# A nanobody against a PRC-barrel protein

The target was a PRC-barrel domain-containing protein from Candidatus Thermoplasmatota: MEEASNSLIGKTVLNTKGTIIGIIEKSIKDAVSGEIVSVLIKPSKETNLQKYTVTELGEIIFPFASLSSVKDVVIIEETLN

The starting nanobody, numbered sequentially along its chain: QVQLVESGGGLVQAGGSLRLSCAASGSSLKLTTMGWYRQAPGKQREVVATSYPGGSVSYADSVKGRFTISRDNDKNTVDLQMNNLKPEDTADYYCRALVDESPHTLFLYWGQGTQVTVSS

Co-folded model of the target and the binder:
Amino acid sequence: MEEASNSLIGKTVLNTKGTIIGIIEKSIKDAVSGEIVSVLIKPSKETNLQKYTVTELGEIIFPFASLSSVKDVVIIEETLN
Amino acid sequence: QVQLVESGGGLVQAGGSLRLSCAASGSSLKLTTMGWYRQAPGKQREVVATSYPGGSVSYADSVKGRFTISRDNDKNTVDLQMNNLKPEDTADYYCRALVDESPHTLFLYWGQGTQVTVSS
Repeated sequence: MEEASNSLIGKTVLNTKGTIIGIIEKSIKDAVSGEIVSVLIKPSKETNLQKYTVTELGEIIFPFASLSSVKDVVIIEETLN
Repeated sequence: QVQLVESGGGLVQAGGSLRLSCAASGSSLKLTTMGWYRQAPGKQREVVATSYPGGSVSYADSVKGRFTISRDNDKNTVDLQMNNLKPEDTADYYCRALVDESPHTLFLYWGQGTQVTVSS
């Protein structure tokens, strides 16, 4: 549980306006390179899911390249693909 | 360790059909999402079709109504039936699978690709 992707698990996700989006529960890693590709976010009950790509289970998928980290939180840039 | 092997690519005339197949192999496979992606020369890799573990599917707008993704969970295969092919469908086609191997991580595997060429 000391992998780089595990360091993101449990962090609160905010958008650039400071709105709480959810909590990171899983990551997606490329099996060959080991690099993190995306994170899976359990959305807050109030989060508008229409803005995001979601899984069949209602998890938000967000590209790792669009994340930035400030201490105990992760900020997503909603306009990047 | 998981391996994905694609088959079924080739040269086809516009308006024709091809069926791509992807077989996953490995010990203790816990496949979740599987899908087909493609990359044309000089372009970024794009999603074509996705099969979710609950049985739902999604398609890129450019292929809706022409392509059908199907899945056999007993054989760990995912197929892409491609009908009414157009020259813009020419690309390398890649199988992609997510495997549930640990509590907080899904592992993404790619196949090596199969070439589809649609001549006008």

None of these binders was made or tested, and every structure and effect on binding is a prediction.

## CDR2 and position 108

We began with Y52F and L108G, and predicted affinity decreased sharply. Binder Y52 had rested against target E56, while L108 had touched target I28 and made backbone hydrogen bonds to K29 and A31. The variant had no reliable pose. Glycine may have loosened that backbone pairing, although the lost tyrosine hydroxyl could also have mattered.

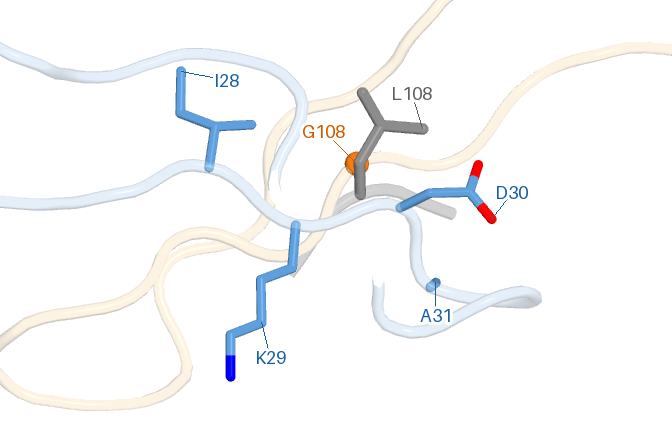
L108G beside target I28, K29, D30 and A31, with the old side chain gray, the new one orange and target residues blue. Throughout, dashed lines are the polar contacts of just the one model drawn; the text follows the consensus of the predictions, so the two can differ.

Step 2 combined P53L, S102A and L108I, and came out level in the prediction. The isoleucine kept the backbone bonds and extended its side-chain contacts to target K29 and V37. However, binder G54 lost its bond to target E56, and binder L106 slipped off target I28. Gains and losses may have cancelled.

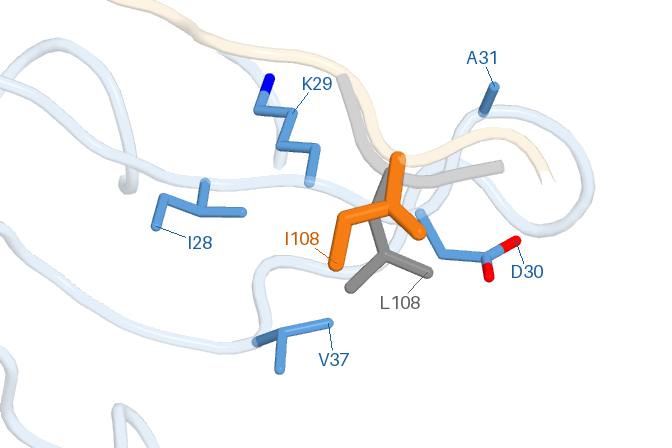
L108I with target I28 through A31 and V37.

With G54P and L108Y, predicted affinity again held steady. Proline, which has no backbone NH to donate, gave up the bond to target E56. Tyrosine reproduced the leucine's contacts, suggesting that position 108 had room for a ring. The starting design remained the baseline.

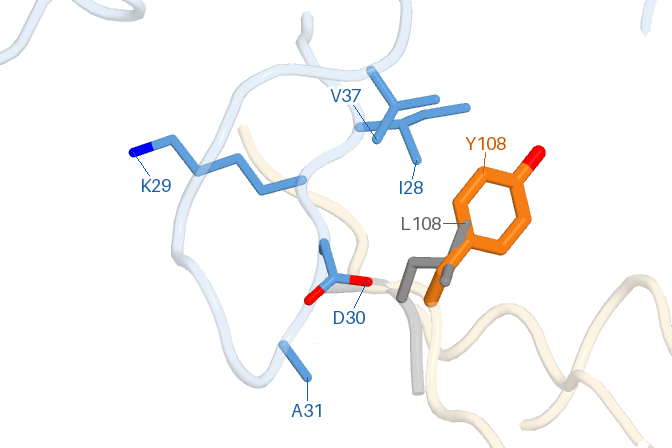
L108Y near target I28 through A31 and V37.

Step 4 brought together Y52G, T105S and L108I, and came out ahead in the prediction. With the ring at 52 gone, binder S56 added a backbone bond and packing against target E56. Binder S105 hydrogen-bonded to target S27, I108 again reached V37, and binder D100 formed a salt bridge with target K26. Perhaps glycine let CDR2 settle closer, but no swap could be credited alone. All three entered the baseline.

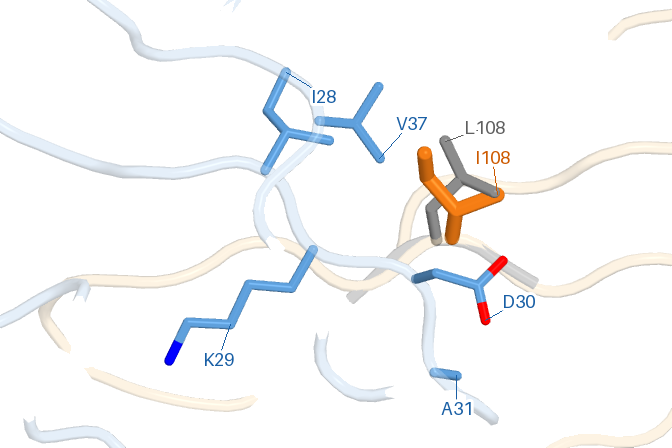
L108I alongside target I28 through A31 and V37.

Next came G54L and S102A, and predicted affinity increased. Leucine preserved the backbone bond to target E56 and laid its side chain against E56 and L57. Position 102 made no lasting contact either way, so the leucine was the likelier contributor. Both swaps were carried forward, even though the binder lost its D100 salt bridge and the bond from S105 to target S27.

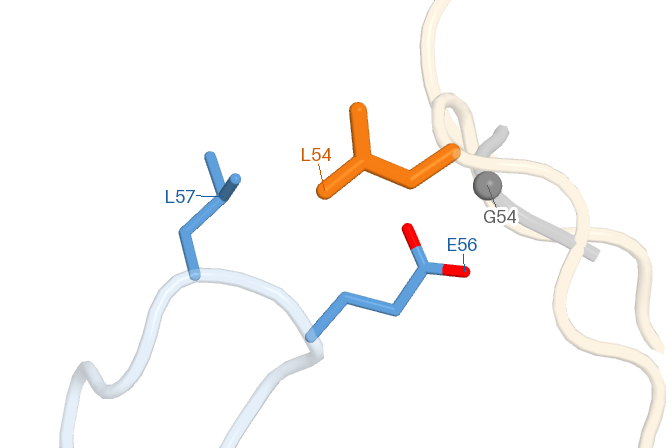
G54L next to target E56 and L57.

## The CDR3 strand and its neighbors

Step 6, with P53R, I108L and Y109F, came out behind in the prediction. Binder R53 gained a backbone bond to target E56, and F109 touched target A31 as tyrosine had. But leucine at 108 gave up side-chain contact with target K29 and V37, and binder L54 left target L57. The thinner packing may have outweighed the new bond.

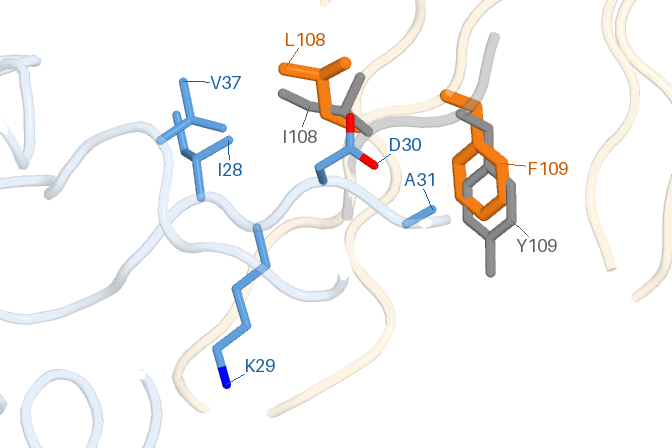
I108L and Y109F with target I28 through A31 and V37.

We then tried G52N and F107Y, and predicted affinity fell steeply. Tyrosine at 107 kept the contacts with target K29 and A31. Asparagine at 52 now leaned on target E56, while binder L54 lost its hold on both E56 and L57. This suggested that a side chain at 52 displaced its neighbor in the loop.

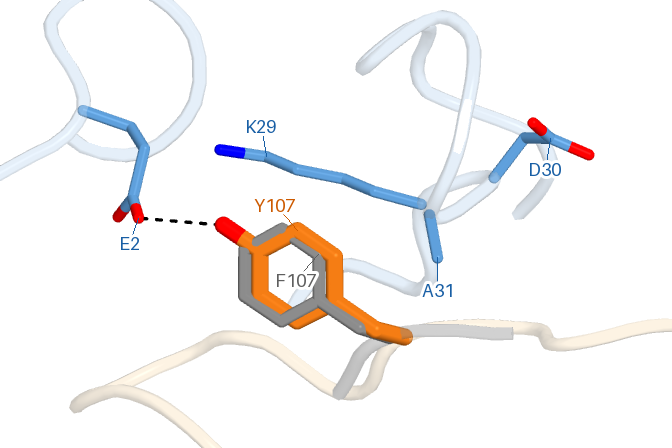
F107Y among target E2, K29, D30 and A31.

S105W with I108M left predicted affinity essentially unchanged. Tryptophan traded the serine's hydrogen bond to target K29 for a broad contact across S5, S27, K29 and I36. Methionine kept the backbone bonds and target V37, and touched D30 in place of I28 and K29. Covering more surface brought no net benefit, and the baseline stood.

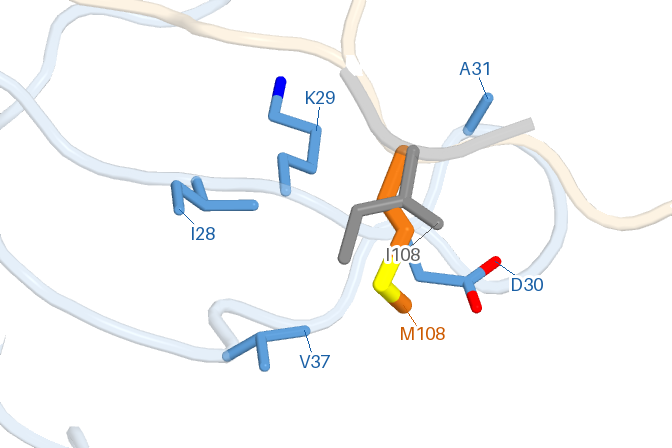
I108M beside target I28 through A31 and V37.

Step 9 paired L98F with Y109S and finished far behind in the prediction. In the baseline, binder L98 sat against target I28, and Y109 against target A31. The variant could not be placed with confidence. A ring at 98 may have crowded the interface, or serine may have been too small to cover A31.

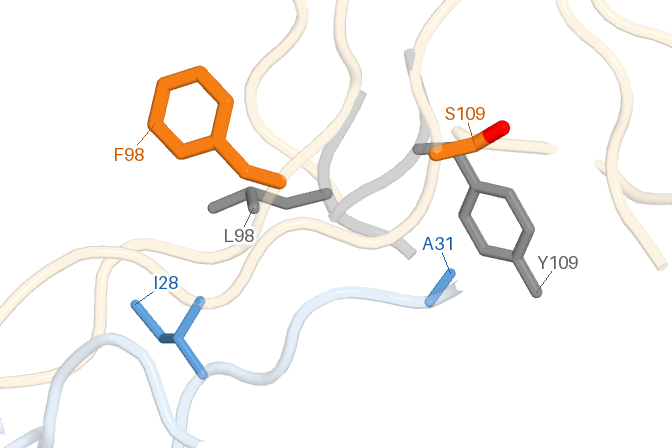
Y109S and L98F near target I28 and A31, with the variant overlaid on the earlier design's pose.

For S105Y and Y109F, predicted affinity decreased. Binder Y105 exchanged its hydrogen bond to target K29 for bonds to S5 and N6, while F109 stayed on target A31. The contacts did not explain the decline. Y109F had now appeared in two designs that fell behind, hinting that the hydroxyl mattered, though it was never changed alone.

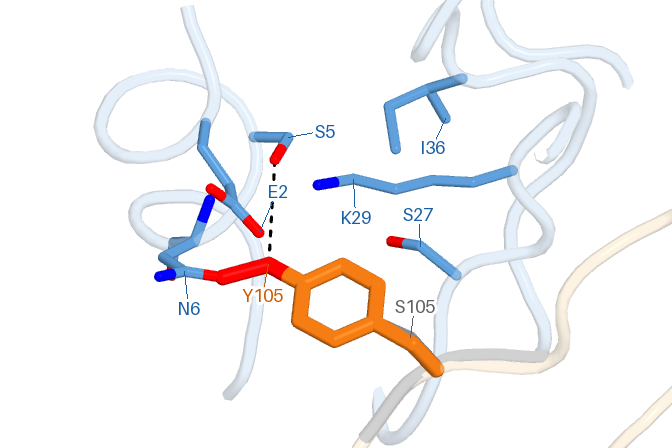
S105Y with target E2, S5, N6, S27, K29 and I36.

Step 11 joined S56T to F107Y and drew level with the baseline in the prediction. Threonine, which also carries a hydroxyl, retained the serine's interactions with target E56, and Y107 still lay against target K29 and A31. Neither swap was kept, but the tolerance of F107Y here pointed to G52N as the likely problem in step 7.

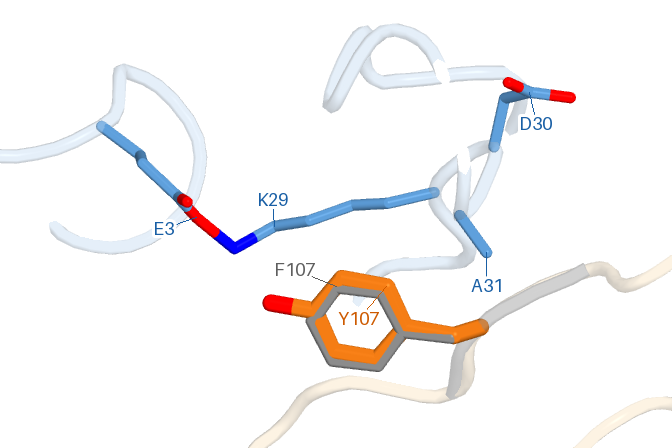
F107Y near target E3, K29, D30 and A31.

## Positions 52 and 104 to 107

G52H, H104L and L106I together brought a large decrease in predicted affinity. Binder L104 still touched target I9 and paired with the S27 backbone, but its nonpolar side chain could not replace histidine's hydrogen bond to the E25 backbone. I106 kept its backbone bonds and added contact with target K26, while H52 met target E56. The missing bond and the bulk at 52 were both plausible causes.

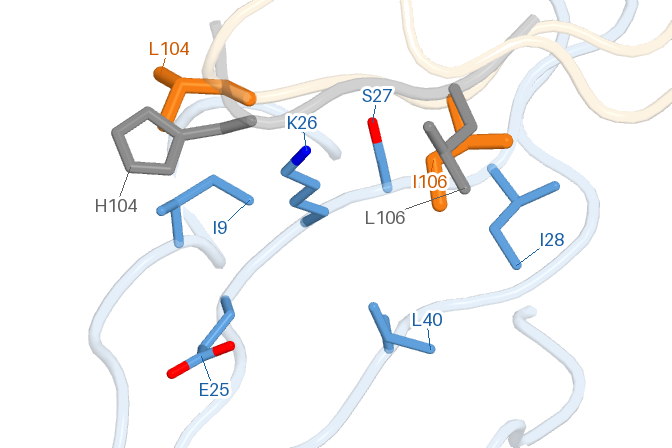
L106I and H104L with target I9, E25 through I28 and L40.

Step 13 combined G52I, L54M and S105R, and came out far behind in the prediction. No dependable pose emerged, so we could not follow the binder's former contacts from L54 to target E56 and L57, or from S105 to target K29. Isoleucine may have crowded CDR2, and arginine may have been repelled by that lysine.

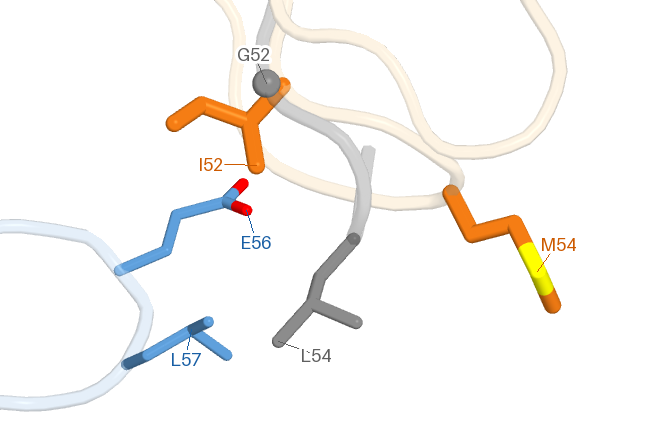
L54M and G52I beside target E56 and L57, with the variant superimposed on the earlier design's pose.

Predicted affinity also dropped heavily with G52N, P53I and H104Y. As N52 moved against target E56, binder L54 and G55 lost their backbone bonds to it, echoing step 7. Tyrosine at 104 kept target I9 and S27 but missed the bond to the E25 backbone. Both ends of the interface had lost hydrogen bonds, and either loss could have contributed.

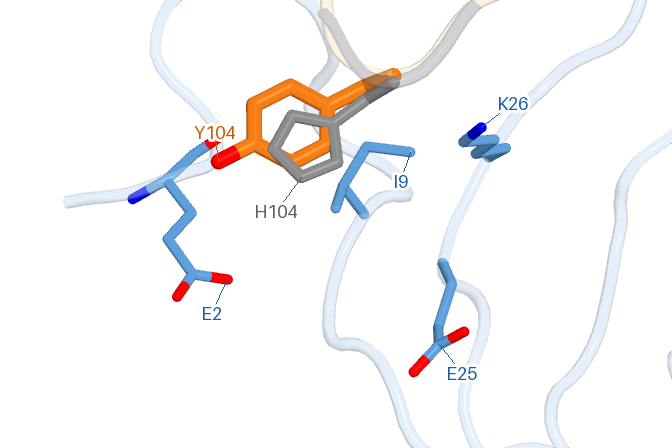
H104Y among target E2, I9, E25 and K26.

In step 15, S105G, L106S and F107L put the design far behind in the prediction. Binder G105 no longer held target K29, S106 lost contact with target I28, and H104 let go of the E25 backbone. L107 still touched target K29 and A31. The backbone bonds at 106 survived, which suggested that strand pairing needed the support of side-chain packing.

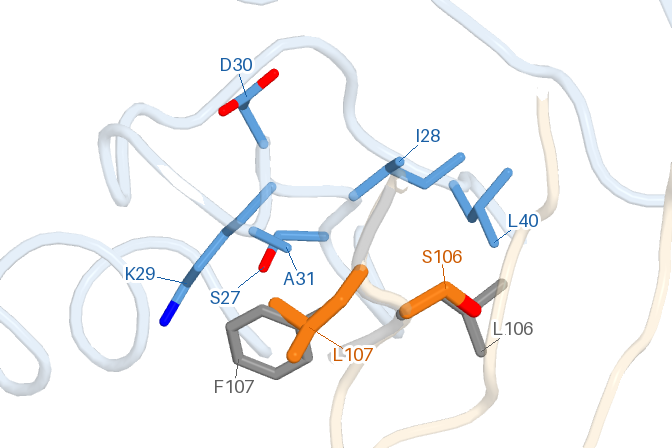
L106S and F107L with target S27 through A31 and L40.

With H104E and F107V, predicted affinity decreased. Glutamate, normally unable to donate a hydrogen bond, lost the link to the target E25 backbone and put a negative charge near that acidic residue. The shorter valine touched target A31 but no longer K29. The binder's D100 salt bridge returned, evidently without making up the difference.

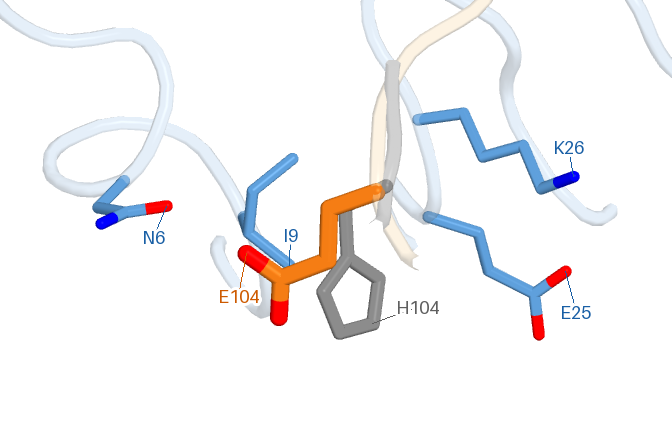
H104E near target N6, I9, E25 and K26.

## CDR1

Step 17 introduced T32R and T33R, and came out ahead in the prediction. Neither threonine had made lasting contact with the target. Binder R32 now formed a salt bridge with target E59, despite lying near the positive K26, while R33 only grazed target E56. Binder D100 paired with K26 again and L106 gained target K26 and L40, although L54 lost target L57. Positive charge probably suited this acidic patch, and both swaps were kept.

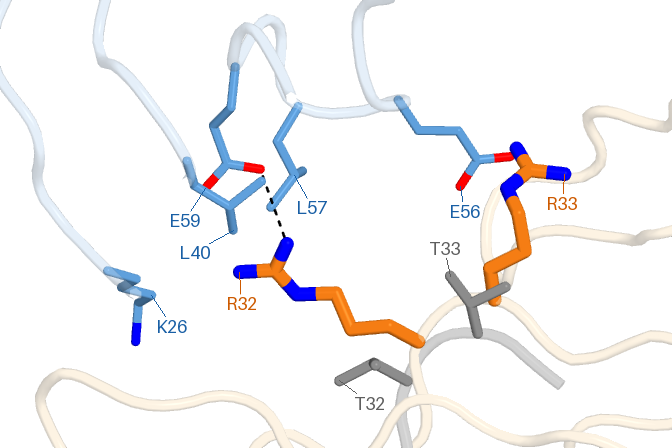
T32R and T33R with target K26, L40, E56, L57 and E59.

## The whole interface

That design was the best overall, far ahead of the start in the prediction and with a confidently modelled interface. It carried T32R, T33R, Y52G, G54L, S102A, T105S and L108I.

Its sequence was: QVQLVESGGGLVQAGGSLRLSCAASGSSLKLRRMGWYRQAPGKQREVVATSGPLGSVSYADSVKGRFTISRDNDKNTVDLQMNNLKPEDTADYYCRALVDEAPHSLFIYWGQGTQVTVSS

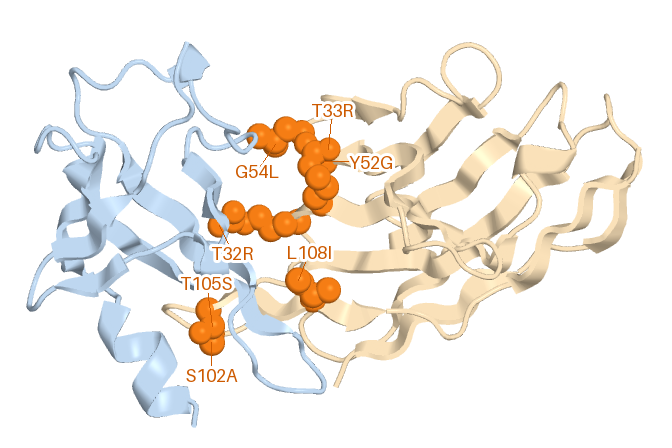
The final complex, with the target pale blue, the binder pale orange and side chains that differ from the start as orange spheres.

So what did this target want? The predictions favored a CDR3 that paired like a strand with target S27, K29 and A31, through the backbones of binder residues 104, 106 and 108. Hydrophobic side chains backed that pairing: L98, L106 and I108 against target I28, with I108 also reaching V37. They favored aromatic rings at 107 and 109 over target A31, and histidine at 104, whose bond to the E25 backbone no replacement reproduced. Serine sufficed at 105.

Around the target's acidic loop, the predictions favored glycine at binder position 52, leucine at 54 and a small hydroxyl side chain at 56, with residues 54 to 56 hydrogen-bonding to E56. Complementary charges completed the interface, with binder R32 facing target E59 and binder D100 facing target K26.

The changes to avoid, as far as these combined swaps could tell us, were putting a side chain back at 52, replacing H104, stripping hydrophobic bulk from 106 to 109, and possibly enlarging L98 or removing the Y109 hydroxyl.